Fitting a minibinder to a putative phosphate transport regulator

The surface we will be looking at belongs to a putative phosphate transport regulator from Desulfurococcus. It is mostly helical, running from a stretch rich in acidic side chains, across a largely hydrophobic patch, to a short loop. The binder was a miniprotein of 91 residues.

The target's sequence: MSLPRGRYFESMFSSIREHARTVEIGVSKLSELVSSIQGGVETVSRLYGELNRVEEHGDELKRSIMEELKATYLHPDDRENLLRFVLSLDDALGYAKSAGKRILIAVESGIVIDEKIQALMKEMTEKSLTASRKIIELFESMSRDPARALSISHEVEELEEKIDELRLEAIAMIYSACSREVKPECLVLPQIVDDIEGISDVFEDIADIYRLFAVSR

The binder's starting sequence: MSEAYKLMIRILNERMEVYREAKRRLASGSGGSLEENEAAVEQALINVQYQIFMTAKEAQHALKKSKKTGDTSDYFTMMSLVNKYAEEISQ

Every structure and outcome here reflects how a prediction model saw the interface, and none was measured in a lab. At each step, a script made one or more mutations in the best design so far, which I will call the parent. Mutations always refer to the binder.

Step one combined N47S, Y50H and K64A, all in the binder's second helix. The starting design could not be placed reliably on the target, so I cannot say what its residues touched. These mutations on the binder: predicted binding down against the parent. The variant had no dependable placement either, leaving no contacts to explain the drop.

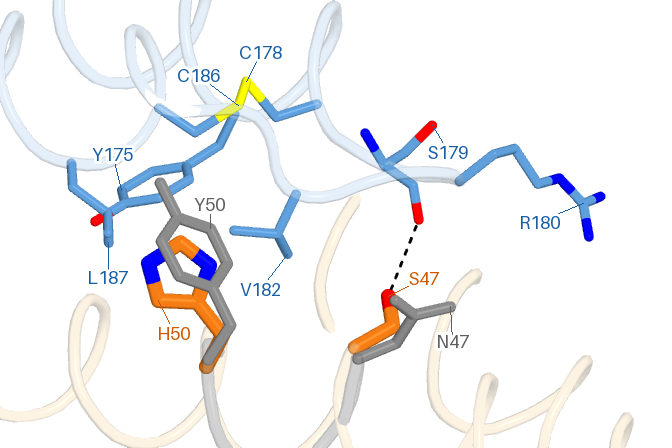
Y50H and N47S, with old side chains in gray, new ones in orange, and target residues including Tyr175, Ser179 and Val182 in blue. Each close-up shows one of several predicted models, with close polar atoms joined by dashes; the text follows the consensus of the predictions, so the two can differ.

Step two made Y50V alone, trading a large aromatic ring for a small branched side chain. As for this mutation, the binder ended up binding about as well as before in the prediction. Its position remained uncertain, so the tie said little about what the ring could contribute. The parent stayed.

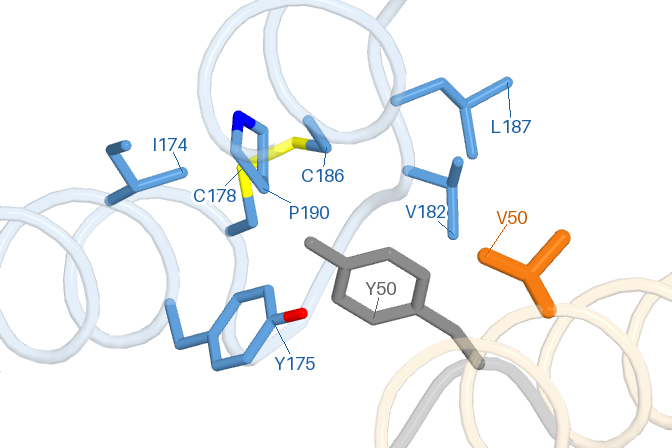
Y50V, shown with target residues including Ile174, Tyr175 and Cys178.

Step three put M8K in the first helix, and Y50M and K65R in the second. Predicted binding under this set was impaired. Replacing methionine with a charged lysine can be costly at a buried site, but without a trustworthy structure that remained a guess.

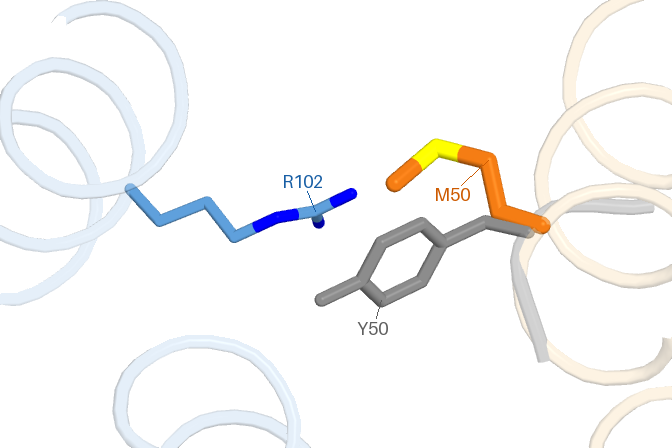
Y50M, with the old binder laid onto the new pose and the target's Arg102 drawn.

Step four brought S2A in the loop at the start of the chain, L7G in the first helix and K68A in the second. This trio sent predicted binding down from the parent's level. Glycine tends to destabilize helices, which may have mattered, though the binder's placement was again too doubtful to tell.

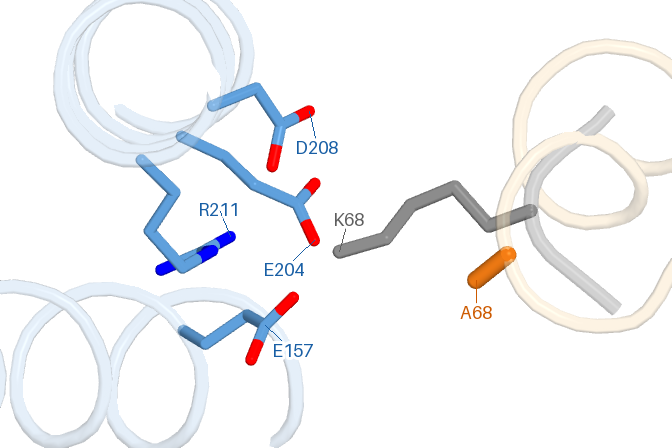
K68A, shown with the target's Glu157, Glu204, Asp208 and Arg211.

Step five joined A4G, in the first helix, to Y50E and K65R, so an acid now stood in for the aromatic ring. The binder ended up with worse predicted binding. No reliable contacts emerged, and the three effects could not be separated.

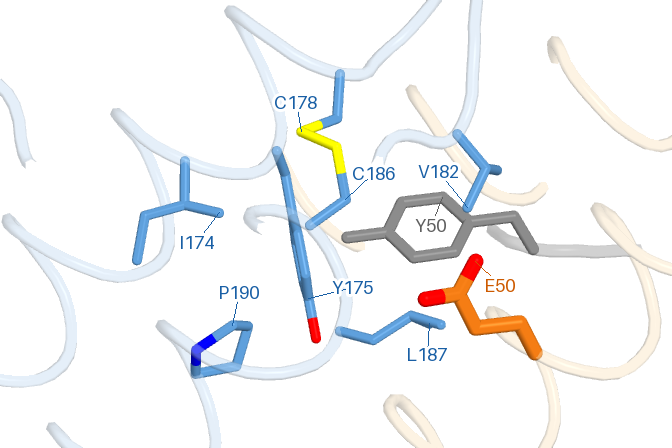
Y50E, shown with target residues including Tyr175, Val182 and Leu187.

Step six used A4G with K65A and K68I, removing two positive charges from the second helix. Modelled binding to the target was impaired. The complex stayed ill defined and offered no structural explanation.

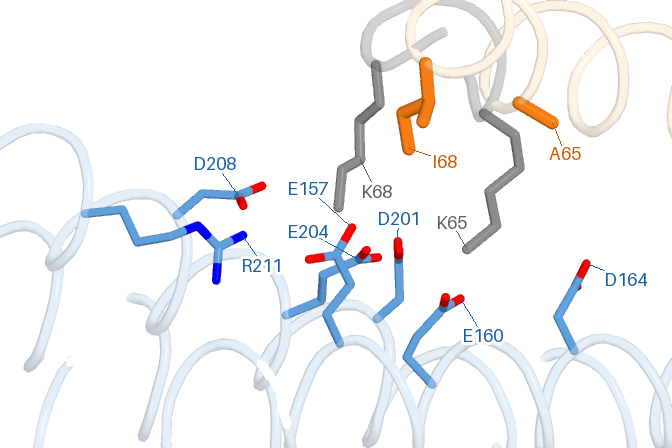
K68I and K65A, shown with target residues including Glu157, Glu160, Asp201 and Glu204.

Step seven combined L7F, Q43V and Y50Q, adding a ring to the first helix while taking one from the second. With these on the binder, computed binding went down against the parent. Here too there was no firm arrangement from which to read a cause.

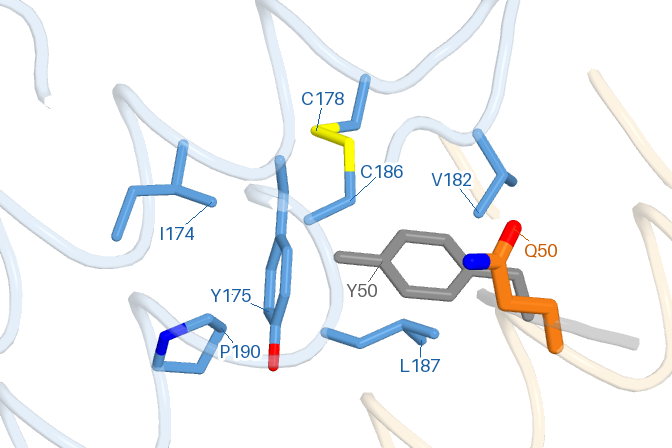
Y50Q, shown with target residues including Tyr175, Cys178 and Cys186.

Step eight was Q51T, which replaced a long, flexible amide in the second helix with a short, branched threonine. The glutamine had no contacts I could assign. As for Q51T, the binder ended up binding far better in the prediction, and this became the parent. There was now a credible complex, with the binder's Thr51 resting against the target's Tyr175 and Ser179. My inference is that a compact side chain let the helix settle close to that tyrosine, where glutamine had fitted poorly.

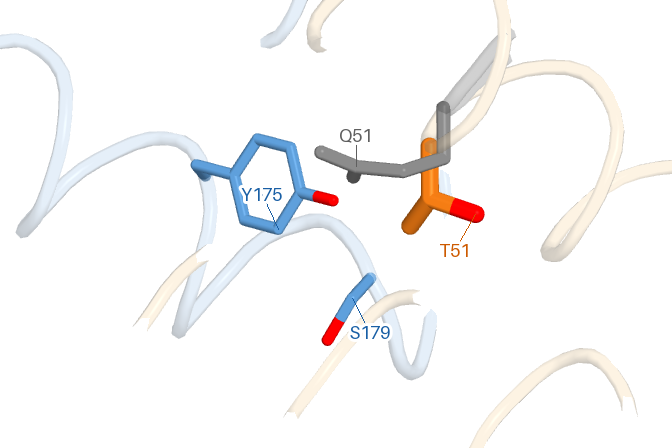
Q51T, shown with the target's Tyr175 and Ser179.

Step nine made L12A and R15Q in the first helix and K57E in the second. In the parent, Leu12 had only grazed the target's Tyr175, Arg15 had leaned on its Ser179, and Lys57 had formed a salt bridge with its Asp194. Predicted binding under these mutations was improved, and all three were carried forward.

The backbone of Ala12 now hydrogen bonded to Tyr175, Gln15 still met Ser179, and Glu57 had no lasting partner. Elsewhere, the binder's Tyr50 gained packing against Tyr175 and Ser179, while its Thr51 lost touch with Ser179 and its Thr55 lost a hydrogen bond to Tyr175. The helices may have settled differently around the target's tyrosine, offsetting the lost salt bridge, but no single mutation could take the credit.

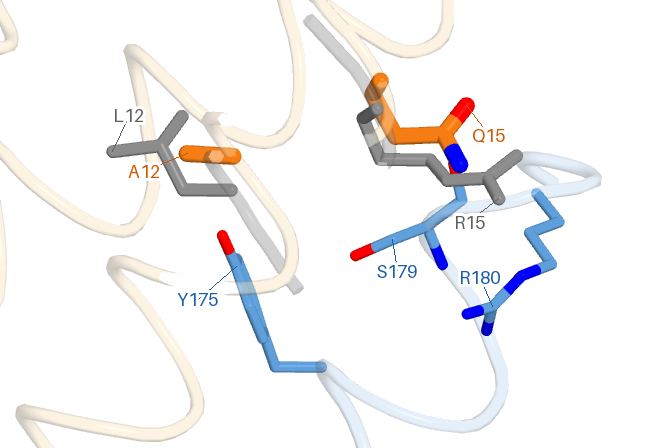
R15Q and L12A, shown with the target's Tyr175, Ser179 and Arg180.

Step ten was Y50W alone. The binder's Tyr50 had nestled among the target's Tyr175, Cys178, Ser179, Val182, Cys186 and Leu187, with a hydrogen bond to the backbone of Cys186. Y50W on the binder: predicted binding down against the parent. Tryptophan kept that bond and most of the packing, exchanging Leu187 for the target's Ile174. Meanwhile Tyr175 lost its hydrogen bond with the binder's Ala12 and regained the one with Thr55. The larger ring seemed to shift its neighbours in a way that did not suit this parent.

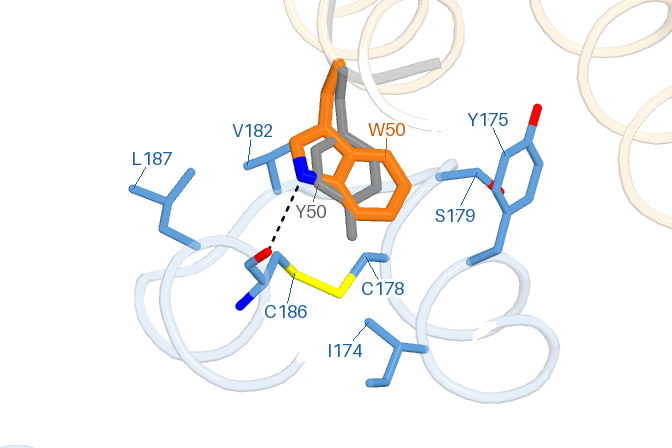
Y50W, shown with target residues including Ile174, Tyr175, Cys186 and Leu187.

Step eleven was E58H, in the second helix. Glu58 had made a salt bridge with the target's Arg167 and lain against its Ile171. Here the binder ended up with far worse predicted binding. Histidine still touched Ile171 and hydrogen bonded to Arg167, but it is mostly uncharged. The likely lesson was that a neutral hydrogen bond could not replace a negative charge beside this arginine.

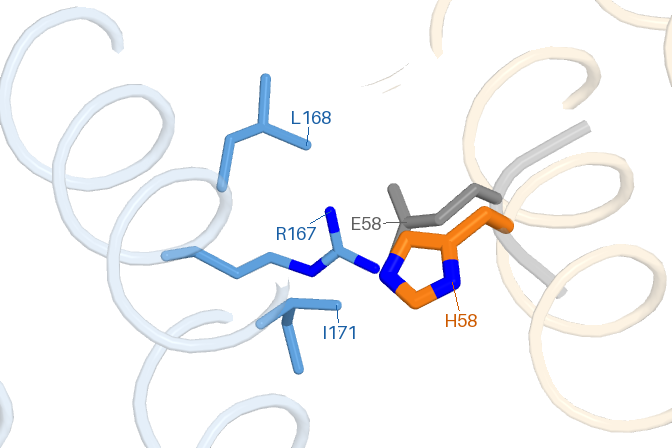
E58H, shown with the target's Arg167, Leu168 and Ile171.

Step twelve combined Y50W, T51L and E58N. Tyr50 had occupied its hydrophobic patch, Thr51 had touched the target's Tyr175, and Glu58 had paired with its Arg167. Computed binding under this set was impaired. Trp50 again reached Ile174 in place of Leu187, and it lost Ser179, which Leu51 now touched along with Tyr175. Asn58 kept only a hydrogen bond to Arg167, and the binder's backbone bonds to Tyr175 moved from the first helix to the second. Losing the salt bridge was a plausible cost, though the tryptophan had already hurt by itself.

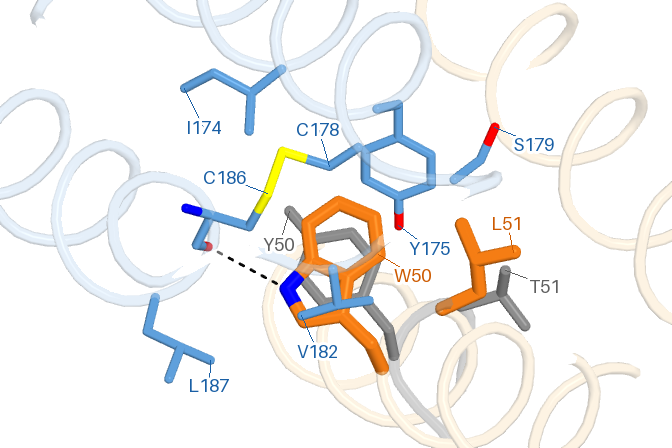
Y50W and T51L, shown with target residues including Ile174, Tyr175 and Ser179.

Step thirteen was I11R, in the first helix, where isoleucine had sat against the target's Tyr175 and Ser176. The mutation left predicted binding roughly flat, and it was not kept. Arg11 retained that packing and added hydrogen bonds to Ser176 and Ser179, but it came close to the target's positive Arg180. The binder's Gln15 and Asn47 also lost contact with Ser179, and its Ala12 lost the bond to Tyr175. Repulsion and displaced contacts probably cancelled the gains.

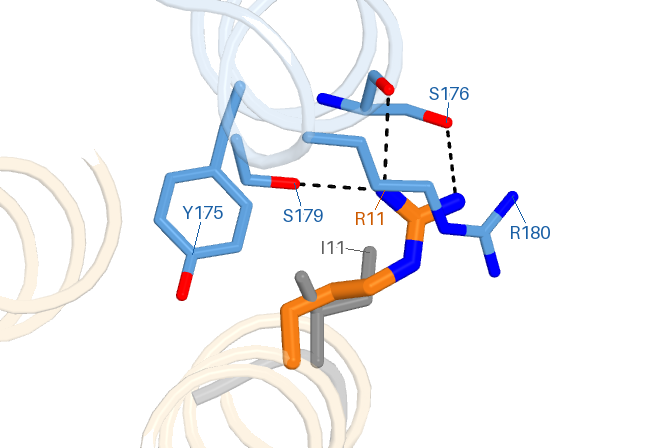
I11R, shown with the target's Tyr175, Ser176, Ser179 and Arg180.

Step fourteen made T51N, at the threonine lying against the target's Tyr175. As for T51N, the binder ended up binding worse in the model. Asparagine kept the contact and even added a hydrogen bond to that tyrosine, yet the binder's Ile11 slid from the target's Ser176 to Arg180, and its Ala12 and Gln15 lost their links to Tyr175 and Ser179. Since glutamine had also fared poorly here, threonine's compact, branched shape appeared to matter more than an amide's hydrogen bonding.

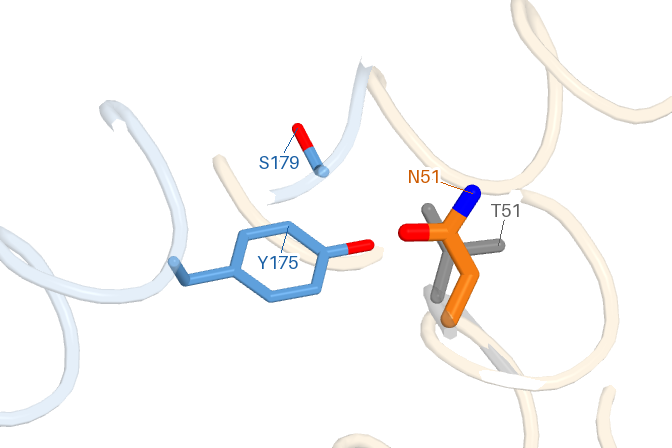
T51N, shown with the target's Tyr175 and Ser179.

Step fifteen brought M8L, Q43G and K68R. Met8 had held the target's Tyr175 through packing and a backbone hydrogen bond, Gln43 had just brushed its Glu181 and Val182, and Lys68 had formed salt bridges with its Glu157 and Glu204. Predicted binding under these mutations was severely impaired. Leu8 kept both links to Tyr175, and Gly43 made no consistent contact. Arg68 kept Glu204 but traded Glu157 for Asp208, approaching the target's Arg211. That repulsion, or a helix loosened by glycine, could have contributed, but the contacts did not single out a cause.

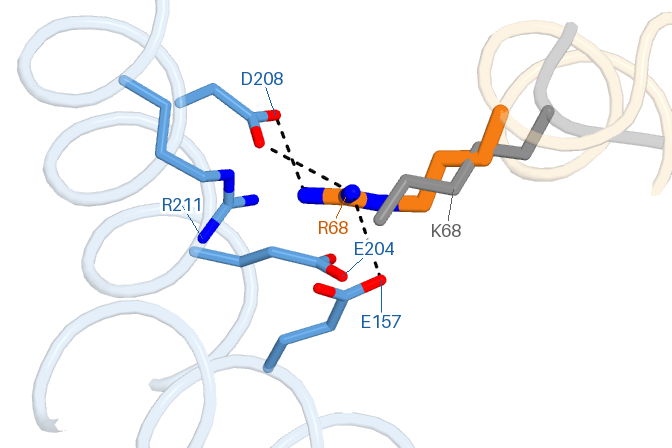
K68R, shown with the target's Glu157, Glu204, Asp208 and Arg211.

Step sixteen combined I11E, E14F and I46Q. Ile11 had touched the target's Tyr175 and Ser176, Glu14 had formed a salt bridge with its Arg180, and Ile46 had covered Val182 in its loop. This set drove predicted binding far below the parent's. Glu11 took over the salt bridge and hydrogen bonded to Ser179, Phe14 lay against Arg180, and Gln46 scarcely reached Val182. Making two hydrophobic contact residues polar may have cost more than the new bonds repaid, although none of these mutations was tested alone.

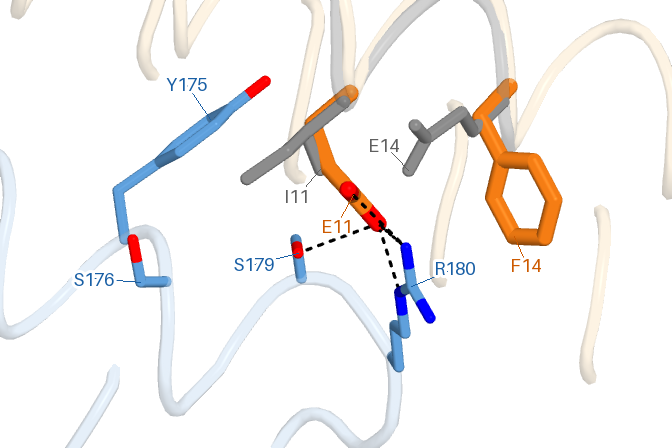
I11E and E14F, shown with the target's Tyr175, Ser176, Ser179 and Arg180.

Step seventeen made A12F, Y50W and E57K. Ala12 had bonded through its backbone to the target's Tyr175, Tyr50 had filled the patch around its Cys178 and Val182, and Glu57 had lacked a steady partner. With these three, the binder ended up with better predicted binding and became the parent.

Phe12 only skimmed Tyr175, while Trp50 reached Ile174 and kept the bond to the Cys186 backbone. Lys57 recovered its salt bridge with the target's Asp194, despite lying near Arg167. The binder's Asn47 gained a hydrogen bond to the backbone of Val182, and its Thr51 regained Ser179. Notice that Y50W alone had hurt this same parent. One or both companions evidently made the difference, and the restored salt bridge was a plausible but unproven reason.

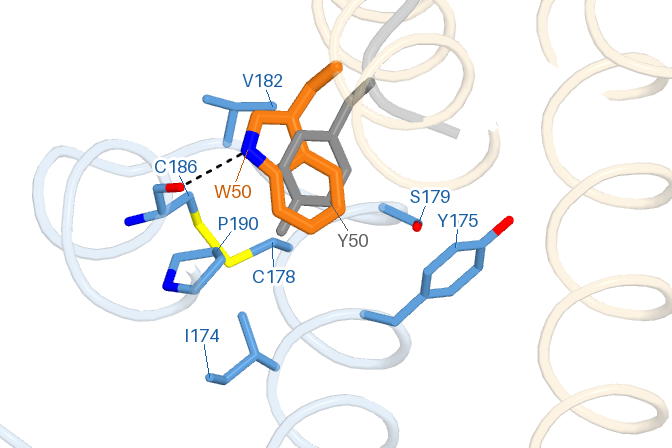
Y50W, shown with target residues including Ile174, Tyr175, Cys186 and Pro190.

Step eighteen was N47E. Asn47 had rested on the target's Ser179 and hydrogen bonded to the backbone of its Arg180 and Val182. Predicted binding under N47E was greatly impaired. Glu47 merely lay against Arg180, with those bonds gone, and the binder's Ile11 and Gln15 lost their packing on that arginine. Asparagine can both donate and accept hydrogen bonds, whereas the longer, charged glutamate only accepts them, which probably made it a poor match for this stretch of backbone.

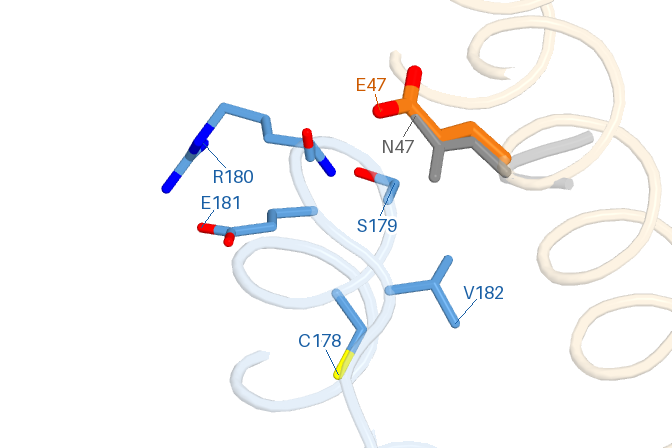
N47E, shown with target residues including Ser179, Arg180, Glu181 and Val182.

The best design overall was therefore the one from step seventeen. It differed from the start by L12F, R15Q, Y50W and Q51T, had a confidently modelled interface, and was predicted to bind far better.

Its sequence: MSEAYKLMIRIFNEQMEVYREAKRRLASGSGGSLEENEAAVEQALINVQWTIFMTAKEAQHALKKSKKTGDTSDYFTMMSLVNKYAEEISQ

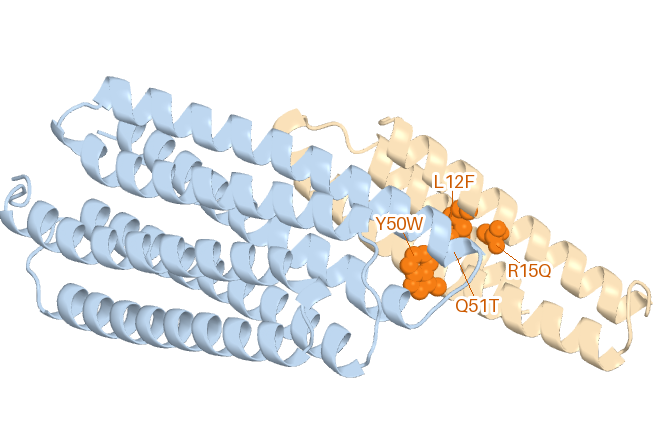
The whole final complex, with the target in pale blue, the binder in pale orange, and side chains that differ from the start as orange spheres.

So what did the predictions favor? At the centre, they favored enclosing the target's Tyr175 with the binder's hydrophobic Met8, Ile11, Trp50 and Met54, plus a hydrogen bond from Thr55. A compact threonine at binder position 51 gave the clearest single gain. Position 50 suited an aromatic ring able to bond to the target's Cys186 backbone, with tryptophan succeeding only alongside other mutations. Toward the target's loop, the favored arrangement had asparagine at binder position 47 bonding to the backbone and hydrophobic Ile46 against the target's Val182.

At the charged end, the predictions favored an acid at binder position 58 facing the target's Arg167. The best design also set its Lys57, Lys64, Lys65 and Lys68 against the target's acidic side chains, though none of those lysines was tested individually. The things to avoid, by these predictions, were amides at 51, a neutral residue at 58 and glutamate at 47. More tentatively, they argued against glycine within the helices, and against adding hydrogen bonds at the expense of the existing fit around the target's Tyr175.